The binder covers a mostly helical surface of a HEPN domain-containing protein from Alphaproteobacteria, along with a neighbouring loop.

Target sequence: MPDVSLAKELIATAQTLVHAKGKRKPKQADLRRAVSTAYYAVFHALARVGADSLVGTSKSARPNRAWVEVYRSLDHGSAKTACQAATNISFPQGIKNFADAFVQLQNARHEADYNPMIRLNKMDTLSYIALAEDGINTLNDQNQNDKRAFAVWVLMSSKGVQQARNWSKRGNIRTLT

Starting binder: MLSEEERKNIKIWLAIYKRAYKKMKKYLNDDDSDDDDGGSRSIALSLMKEIEKKIKEMEEALE

Predicted structure:
Amino acid sequence: MPDVSLAKELIATAQTLVHAKGKRKPKQADLRRAVSTAYYAVFHALARVGADSLVGTSKSARPNRAWVEVYRSLDHGSAKTACQAATNISFPQGIKNFADAFVQLQNARHEADYNPMIRLNKMDTLSYIALAEDGINTLNDQNQNDKRAFAVWVLMSSKGVQQARNWSKRGNIRTLT
Amino acid sequence: MLSEEERKNIKIWLAIYKRAYKKMKKYLNDDDSDDDDGGSRSIALSLMKEIEKKIKEMEEALE
Repeated sequence: MPDVSLAKELIATAQTLVHAKGKRKPKQADLRRAVSTAYYAVFHALARVGADSLVGTSKSARPNRAWVEVYRSLDHGSAKTACQAATNISFPQGIKNFADAFVQLQNARHEADYNPMIRLNKMDTLSYIALAEDGINTLNDQNQNDKRAFAVWVLMSSKGVQQARNWSKRGNIRTLT
Repeated sequence: MLSEEERKNIKIWLAIYKRAYKKMKKYLNDDDSDDDDGGSRSIALSLMKEIEKKIKEMEEALE
């Protein structure tokens, strides 16, 4: 059994941030950080599913270098693009639901990180955390073959895959991606 | 010309793609599971074609 996932730990951290003041009004900084943390939870869940689906889950049996390479290959921009496109093709509904949550959470993270004009409230922030948690659970519950197809779909859009094409045409100087 | 580090990285990704191809081919060939779990089968078939193309590109880069 793998240890408690980083994604689940990030969900717990986001909850802690929202409740940092107990019943008092939360700070905007804590709410913004909670939204960003919820996004990183789904990002890491997708990276883990990608590495597990393409390489394997057993630490003792899997090629660990390859597992790390897949995990680290996930790119924020290309993952969003792949998720947006996935909702329009024949993936199972659970995959599409995760993909939609991913896009929503990345958009919310961008606003929380960079838009000084937004004001988050506690309930909306809790709704983003719930969206992230539900998305993670839905993704993890999908059939292994569906997760593998989705992982390859997302990986095909990644920067690492694009760099491999560039290598075949002119050589690119990247040792790890 | 590819550096040794670039060659090592391509070899790692080549192995990853070959492993994914093998697992997806097994999925498509499994008659017992084919009755309409169906949405990902057409996607998997399309992705296998793309994986083959990328494998060829990486093998050519290593030549």

The site includes target helical stretches around Val55, Glu69, Val152 and Trp167, and the loop from Ile89 to Pro92. The binder is a 63-residue miniprotein with two helices joined by a long loop. All structures and binding effects here come from computational prediction, with no laboratory measurement behind them. Each candidate carries two binder substitutions and is compared with the parent sequence, meaning the best design up to that point.

## Candidate 1

Variant p.Ile43Leu with p.Leu47Met, assessed against the target: a predicted loss in affinity. Both positions are in the binder's second helix. In the parent sequence, Ile43 rests on target Ile89, Ser90 and Phe91, and Leu47 on target Ala149, Val152 and Trp153. The candidate cannot be placed reliably and is dropped. Both replacements are hydrophobic, so shape may matter at one or both sites.

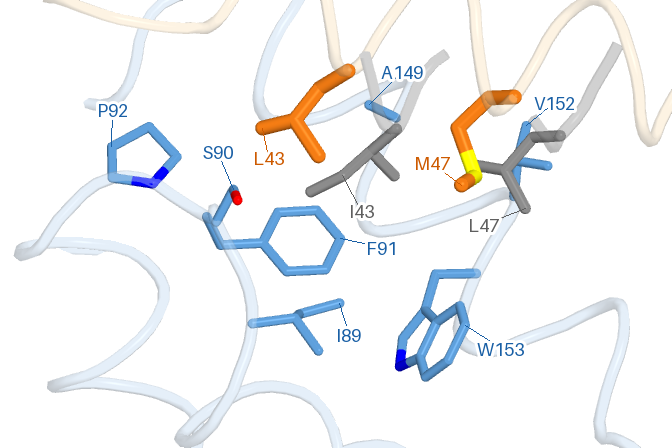
Binder p.Ile43Leu and p.Leu47Met near target Phe91, Val152 and Trp153, with old side chains gray, new ones orange and target residues blue. Dashes in these pictures mark polar contacts in a single prediction; some don't hold up in repeat predictions, and the text doesn't count them.

## Candidate 2

The sequence containing p.Tyr17Arg and p.Lys23Leu is predicted to bind more tightly. In the first helix, Lys23 sits close to target Arg148, another positive charge. Leucine keeps that contact and adds target Val152, plausibly trading repulsion for hydrophobic packing. Arg17 retains the tyrosine's contact with target Met156 but loses Leu155. The binder also shifts, and its Trp13 gains a hydrogen bond to target Glu69, so the credit cannot be divided. Both substitutions carry forward.

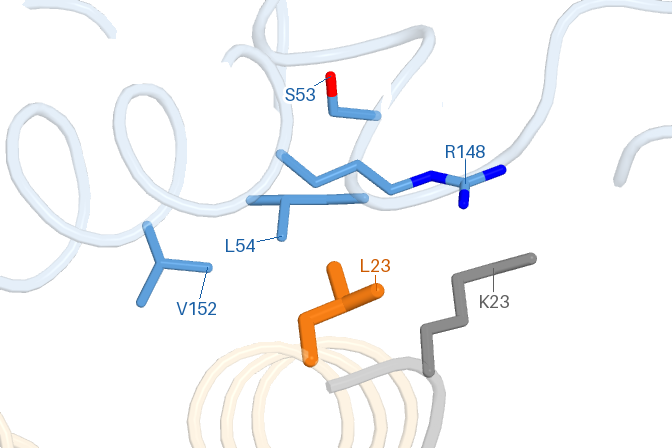
Binder p.Lys23Leu with target Arg148 and Val152.

## Candidate 3

The short version for p.Ser40Tyr with p.Leu47Tyr: likely much worse binding, by the prediction. Ser40, in the binder's loop, hydrogen-bonds to target Ser90, while Leu47 lies against target Val152, Trp153, Met156 and Ser157. No dependable binding arrangement emerges with the tyrosines, perhaps because at least one ring is too bulky. The parent sequence stays.

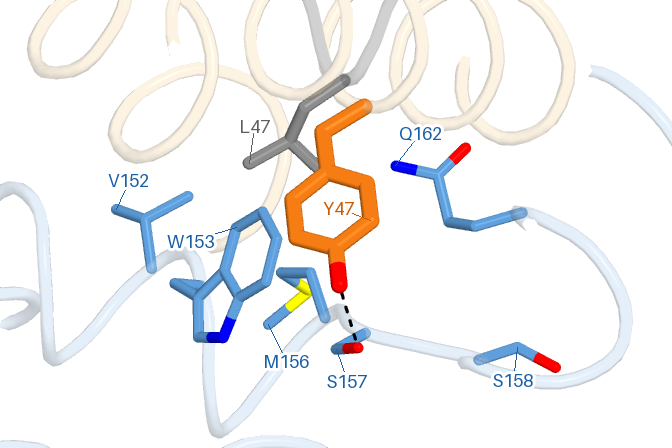
Binder p.Leu47Tyr with target Val152, Trp153, Met156 and Ser157.

## Candidate 4

Variant p.Asp30Gln with p.Asp35Leu shows a computed gain in affinity. Both are loop positions. Gln30 only grazes target Asn145, as the aspartate does, and Leu35 brushes target Ser90 where Asp35 has no lasting contact. Binder Lys26 even ends up near the like-charged target Arg148. These contacts do not explain the gain, though removing two negative charges from an acidic loop might contribute. Both substitutions are kept.

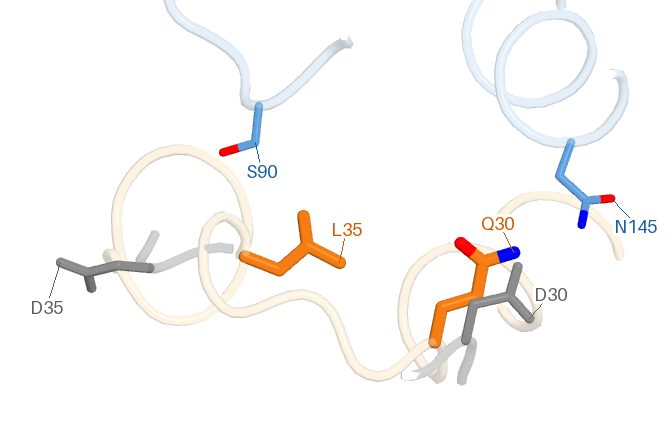
Binder p.Asp30Gln and p.Asp35Leu with target Asn145 and Ser90.

## Candidate 5

The sequence containing p.Glu6Gln and p.Asn9Lys binds more tightly in the model. Early in the first helix, Asn9 only skims target Arg65, Glu69 and Trp167, whereas the longer lysine settles against Glu69. Position 6 gives up a faint contact with target Trp167. More positive charge near a glutamate is a reasonable explanation, although no salt bridge appears. The pair joins the parent sequence.

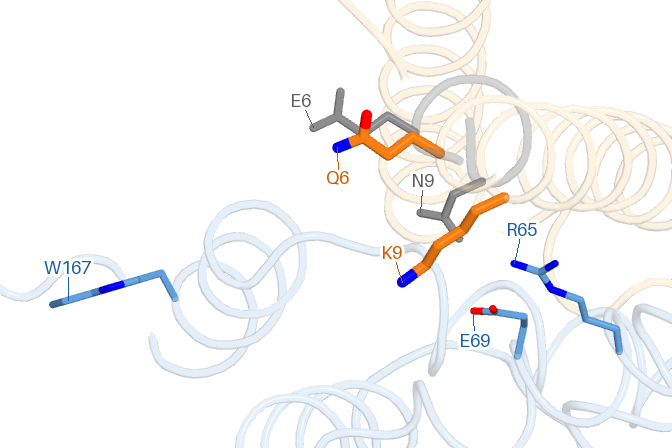
Binder p.Asn9Lys and p.Glu6Gln with target Arg65, Glu69 and Trp167.

## Candidate 6

For p.Trp13Ile with p.Tyr27Arg, the prediction is much worse binding. Two first-helix aromatics go at once. Trp13 hydrogen-bonds to target Glu69 and covers Val70 and Ser73, while Tyr27 hydrogen-bonds to target Asp146 and touches Asn145 and Ala149. The resulting complex is too uncertain to interpret, and either missing ring could be responsible. Neither substitution is kept.

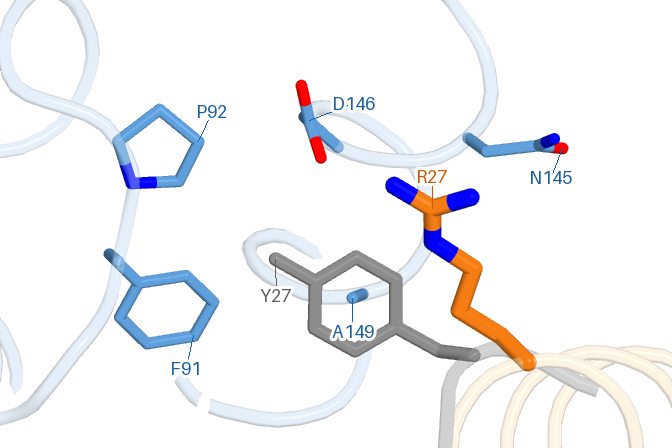
Binder p.Tyr27Arg, laid onto the parent's pose, with target Asn145, Asp146 and Ala149.

## Candidate 7

Variant p.Arg19Phe with p.Ile51Glu gives a large predicted loss in affinity. First-helix Arg19 donates hydrogen bonds to the backbone of target Ser53 and Leu54, which phenylalanine cannot do. In the second helix, Ile51 touches target Met156, a poor partner for a carboxylate. Either mismatch could explain why no credible placement is found. The parent sequence stands.

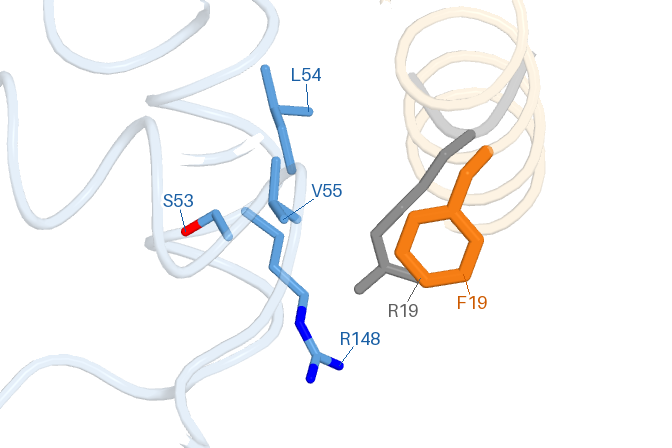
Binder p.Arg19Phe, laid onto the parent's pose, with target Ser53, Leu54 and Arg148.

## Candidate 8

The sequence containing p.Trp13His and p.Leu35Ser is expected to bind far more loosely. Histidine preserves the hydrogen bond to target Glu69 but loses the tryptophan's packing against Glu69, Val70 and Ser73. Ser35 loses only a glancing contact with target Ser90. This suggests that the large ring matters beyond its hydrogen bond, although the loop substitution may contribute. Both are discarded.

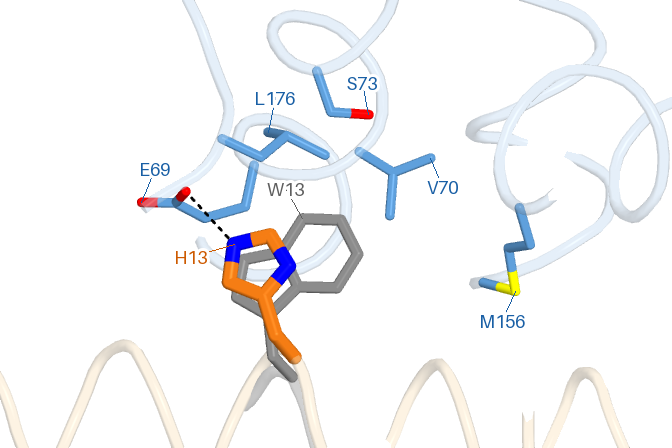
Binder p.Trp13His with target Glu69, Val70 and Ser73.

## Candidate 9

The short version for p.Trp13Leu with p.Ile43Val: much weaker predicted binding. Leucine has neither the tryptophan's broad face nor its hydrogen-bond donor for target Glu69. Valine shortens a side chain that, in this parent sequence, reaches target Trp153. The model cannot settle on a complex, possibly because both helices lose packing. Neither substitution carries forward.

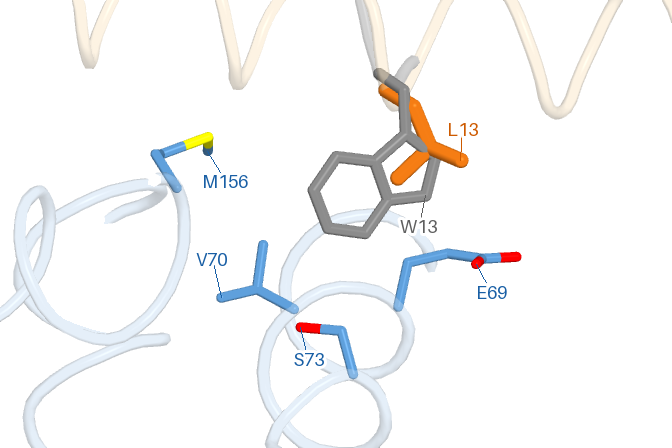
Binder p.Trp13Leu, laid onto the parent's pose, with target Glu69, Val70 and Ser73.

## Candidate 10

Variant p.Ser40Ala with p.Glu50Asp produces a modelled loss in affinity. Ser40 hydrogen-bonds to both the backbone and side chain of target Ser90, and alanine merely touches that residue. In the second helix, the shorter Asp50 loses the glutamate's marginal contact with target Met156 and Ser157. The missing hydrogen bonds may matter in this arrangement, but their effect is not isolated. The candidate is set aside.

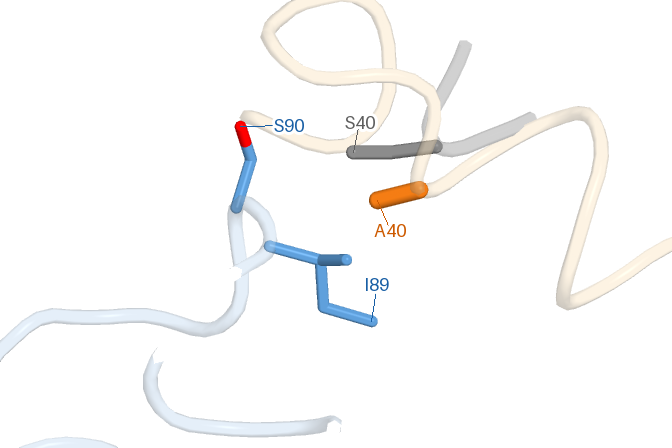
Binder p.Ser40Ala, with the old binder laid onto the new pose, beside target Ile89 and Ser90.

## Candidate 11

The sequence containing p.Lys8Gln and p.Leu47Glu is predicted to bind far more loosely. First-helix Lys8 hardly reaches target Arg65, while Leu47 is well seated against target Val152, Trp153, Met156 and Ser157. The candidate has no trustworthy bound structure and is dropped. Position 47 is the likelier cause, since burying a charge against a mostly nonpolar patch is costly.

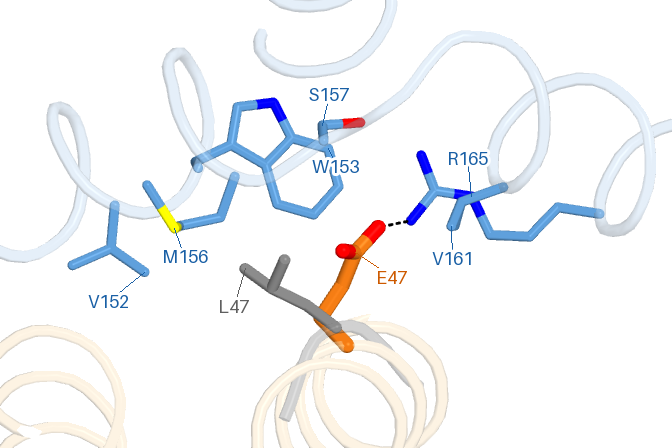
Binder p.Leu47Glu with target Val152, Trp153, Met156 and Ser157.

## Candidate 12

For p.Ile16Met with p.Leu47Phe, the model points to much worse binding. First-helix Ile16 fits against target Leu54 and Val70, and Leu47 occupies the patch around target Trp153. Both replacements are nonpolar, yet the binder's position becomes uncertain. A flexible methionine or a broad ring may fit less well than the compact, branched originals. The parent sequence is unchanged.

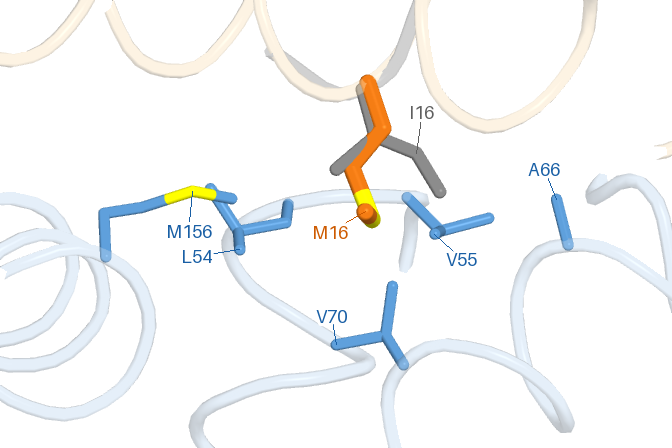
Binder p.Ile16Met, laid onto the parent's pose, with target Leu54, Val55, Ala66 and Val70.

## Candidate 13

Variant p.Lys9Arg with p.Ile51Arg shows a large computed loss in affinity. Arginine preserves the positive charge that Lys9 presents to target Glu69, but at position 51 it replaces a hydrophobic contact with target Met156. No reliable complex results, and both are discarded. Together with the earlier glutamate, this hints that position 51 tolerates charge of either sign poorly.

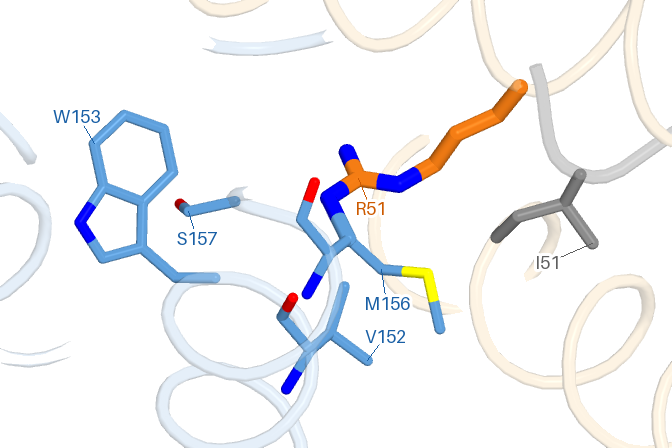
Binder p.Ile51Arg with target Val152, Trp153 and Met156.

## Candidate 14

The sequence containing p.Arg17Phe and p.Lys54Ile is predicted to bind more tightly. Arg17 touches target Met156, whereas Phe17 meets Val161. In the second helix, Lys54 has no consistent partner, but isoleucine lies against target Met156 and Arg165. The binder shifts, bringing its Leu2, Gln6 and Lys9 onto target Trp167, while its Arg19 loses a hydrogen bond to the backbone of target Ser53. Better hydrophobic coverage plausibly outweighs that loss. Both substitutions enter the parent sequence.

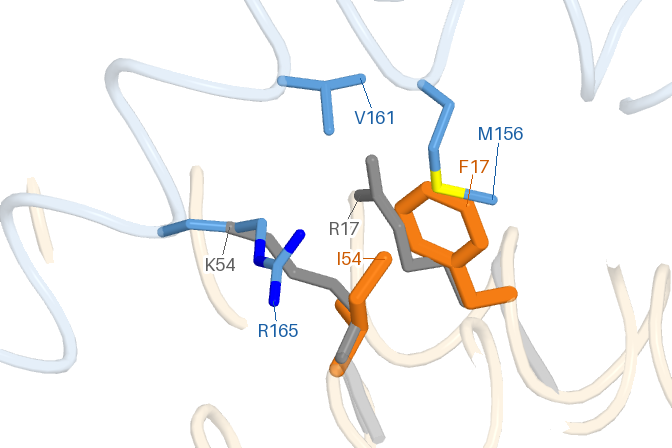
Binder p.Arg17Phe and p.Lys54Ile, with the old binder laid onto the new pose, beside target Met156, Val161 and Arg165.

## Candidate 15

The short version for p.Ile12Tyr with p.Glu50Ile: likely worse binding in the model. First-helix Ile12 contacts target Arg65, Ala66 and Glu69, and tyrosine loses Ala66. Glu50 now forms a salt bridge with target Arg165, which isoleucine gives up while still touching Met156. Binder Ile16 and Ser40 also lose contacts, so the cost may be spread across the interface. Neither substitution is kept.

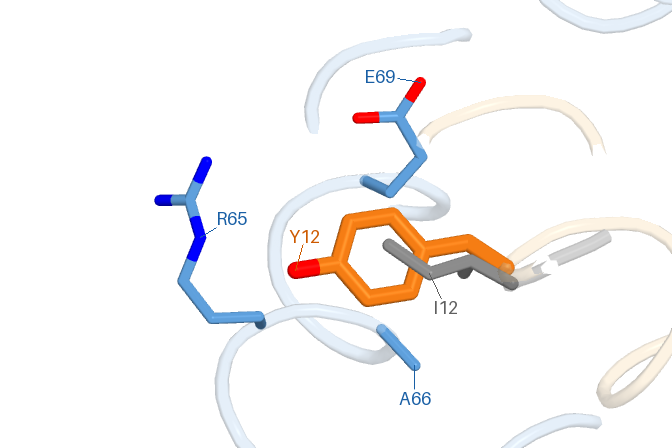
Binder p.Ile12Tyr with target Arg65, Ala66 and Glu69.

## Candidate 16

Variant p.Trp13Ile with p.Ser40Trp gives a predicted loss in affinity. Trp13 now spans target Glu69, Val70, Ser73, Val161 and Ala164, and isoleucine retains only Val161. Ser40 now hydrogen-bonds to target Asp146 and touches Phe91, whereas Trp40 rests on Asn145. A new salt bridge from binder Lys9 to target Glu69 and extra packing by binder Phe17 apparently fail to compensate. The parent sequence stays.

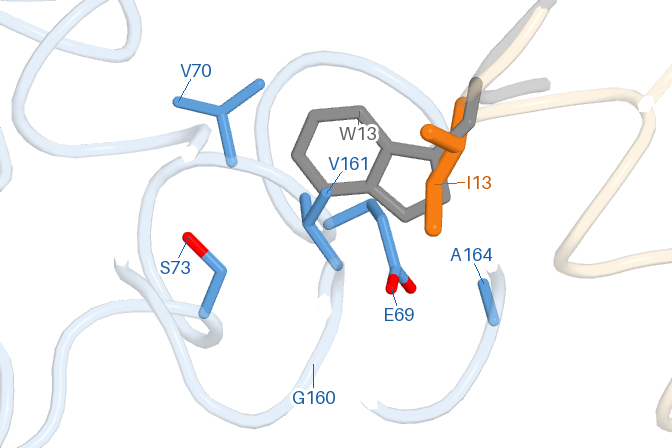
Binder p.Trp13Ile with target Glu69, Val70, Ser73, Val161 and Ala164.

## Candidate 17

The sequence containing p.Gly39Arg and p.Ala61Lys binds more loosely in the model. Near the binder's C-terminus, Lys61 touches target Ser168 just as alanine does. In the loop, Gly39 makes only fleeting contacts, while arginine meets target Ser90 but approaches the positive Lys96. Binder Ser40 and Ser42 each lose a hydrogen bond, suggesting a disturbed loop on top of charge repulsion. Both substitutions are dropped.

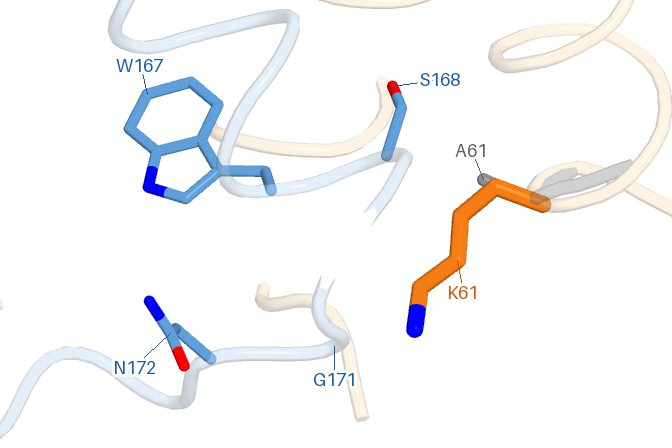
Binder p.Ala61Lys with target Trp167, Ser168, Gly171 and Asn172.

## Candidate 18

For p.Ser40Leu with p.Ile51Leu, the prediction is about the same binding. Leu40 gives up the serine's hydrogen bonds to target Asp146 and only brushes its surroundings. Leu51 keeps the isoleucine's contact with target Val152 and adds Met156, which binder Leu47 also reaches. Gains and losses may cancel, so the Ser40 bonds do not look indispensable. The parent sequence is retained.

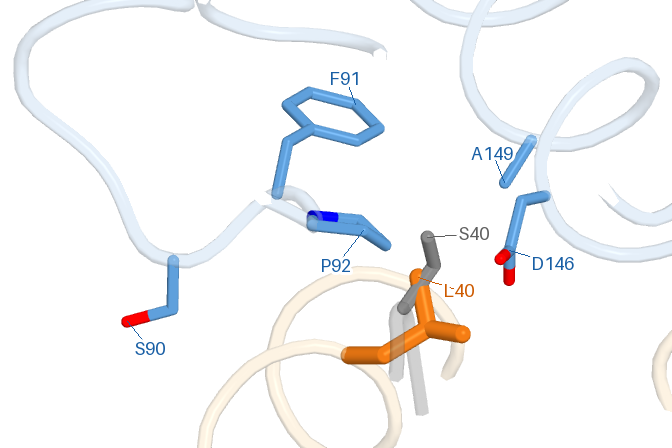
Binder p.Ser40Leu with target Ser90, Phe91 and Asp146.

## Candidate 19

Variant p.Ala44Tyr with p.Glu50Lys shows essentially no change in predicted affinity. Second-helix Ala44 has no regular partner, but tyrosine reaches target Asn145 and Ala149 and hydrogen-bonds to Asn145 and Asp146. Lys50 still touches target Met156 but forfeits the salt bridge to Arg165. The new bonds may offset that loss, though neither substitution is tested alone. Neither is adopted.

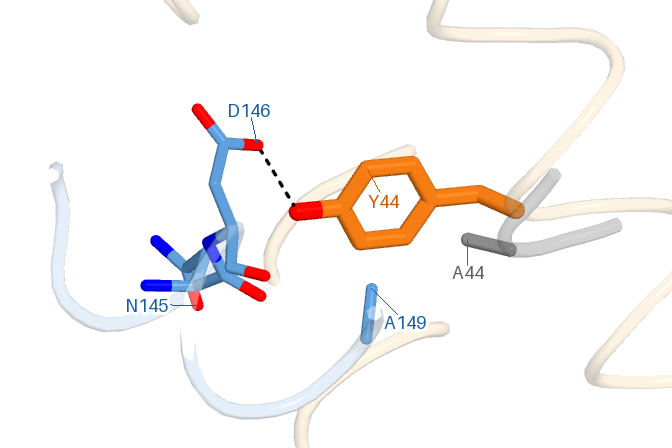
Binder p.Ala44Tyr with target Asn145, Asp146 and Ala149.

## What this target wants from a binder

Candidate 14 is the best design overall, with a confidently modelled interface and much better predicted binding than the start. Relative to the starting binder, it carries p.Glu6Gln, p.Asn9Lys, p.Tyr17Phe, p.Lys23Leu, p.Asp30Gln, p.Asp35Leu and p.Lys54Ile.

Final sequence: MLSEEQRKKIKIWLAIFKRAYKLMKKYLNQDDSDLDDGGSRSIALSLMKEIEKIIKEMEEALE

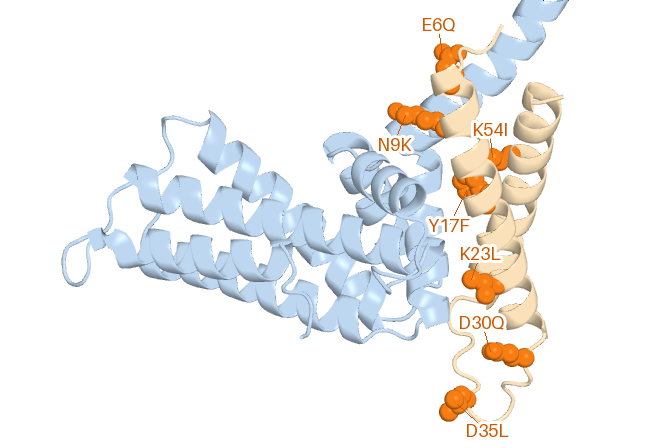
The whole final complex, with the target pale blue, the binder pale orange and side chains that differ from the start as orange spheres.

Because the substitutions come in pairs, preferences at single positions remain inferences. The predictions most consistently favor binder Trp13, which combines broad packing with a hydrogen bond to target Glu69, and binder Leu47, against target Val152 and Trp153. Every candidate replacing either fares worse.

Around those anchors, the predictions favor hydrophobic binder residues: isoleucine at 12 and 16 near target Ala66, Phe17 on target Val161, Leu23 beside target Arg148, Ile43 on target Phe91, isoleucine or leucine at 51 on target Val152, and Ile54 on target Met156. The favored polar contacts are binder Lys9 beside target Glu69 and binder Arg19 at the backbone of target Leu54. Binder Ser40 and Glu50 make sensible bonds to target Asp146 and Arg165, but each can be replaced without a net predicted loss in one pairing.

The predictions argue against smaller side chains at binder position 13, aromatic rings at 47, and charges at 47 or 51. They also suggest keeping positive charge at binder positions 23 and 39 away from target Arg148 and Lys96.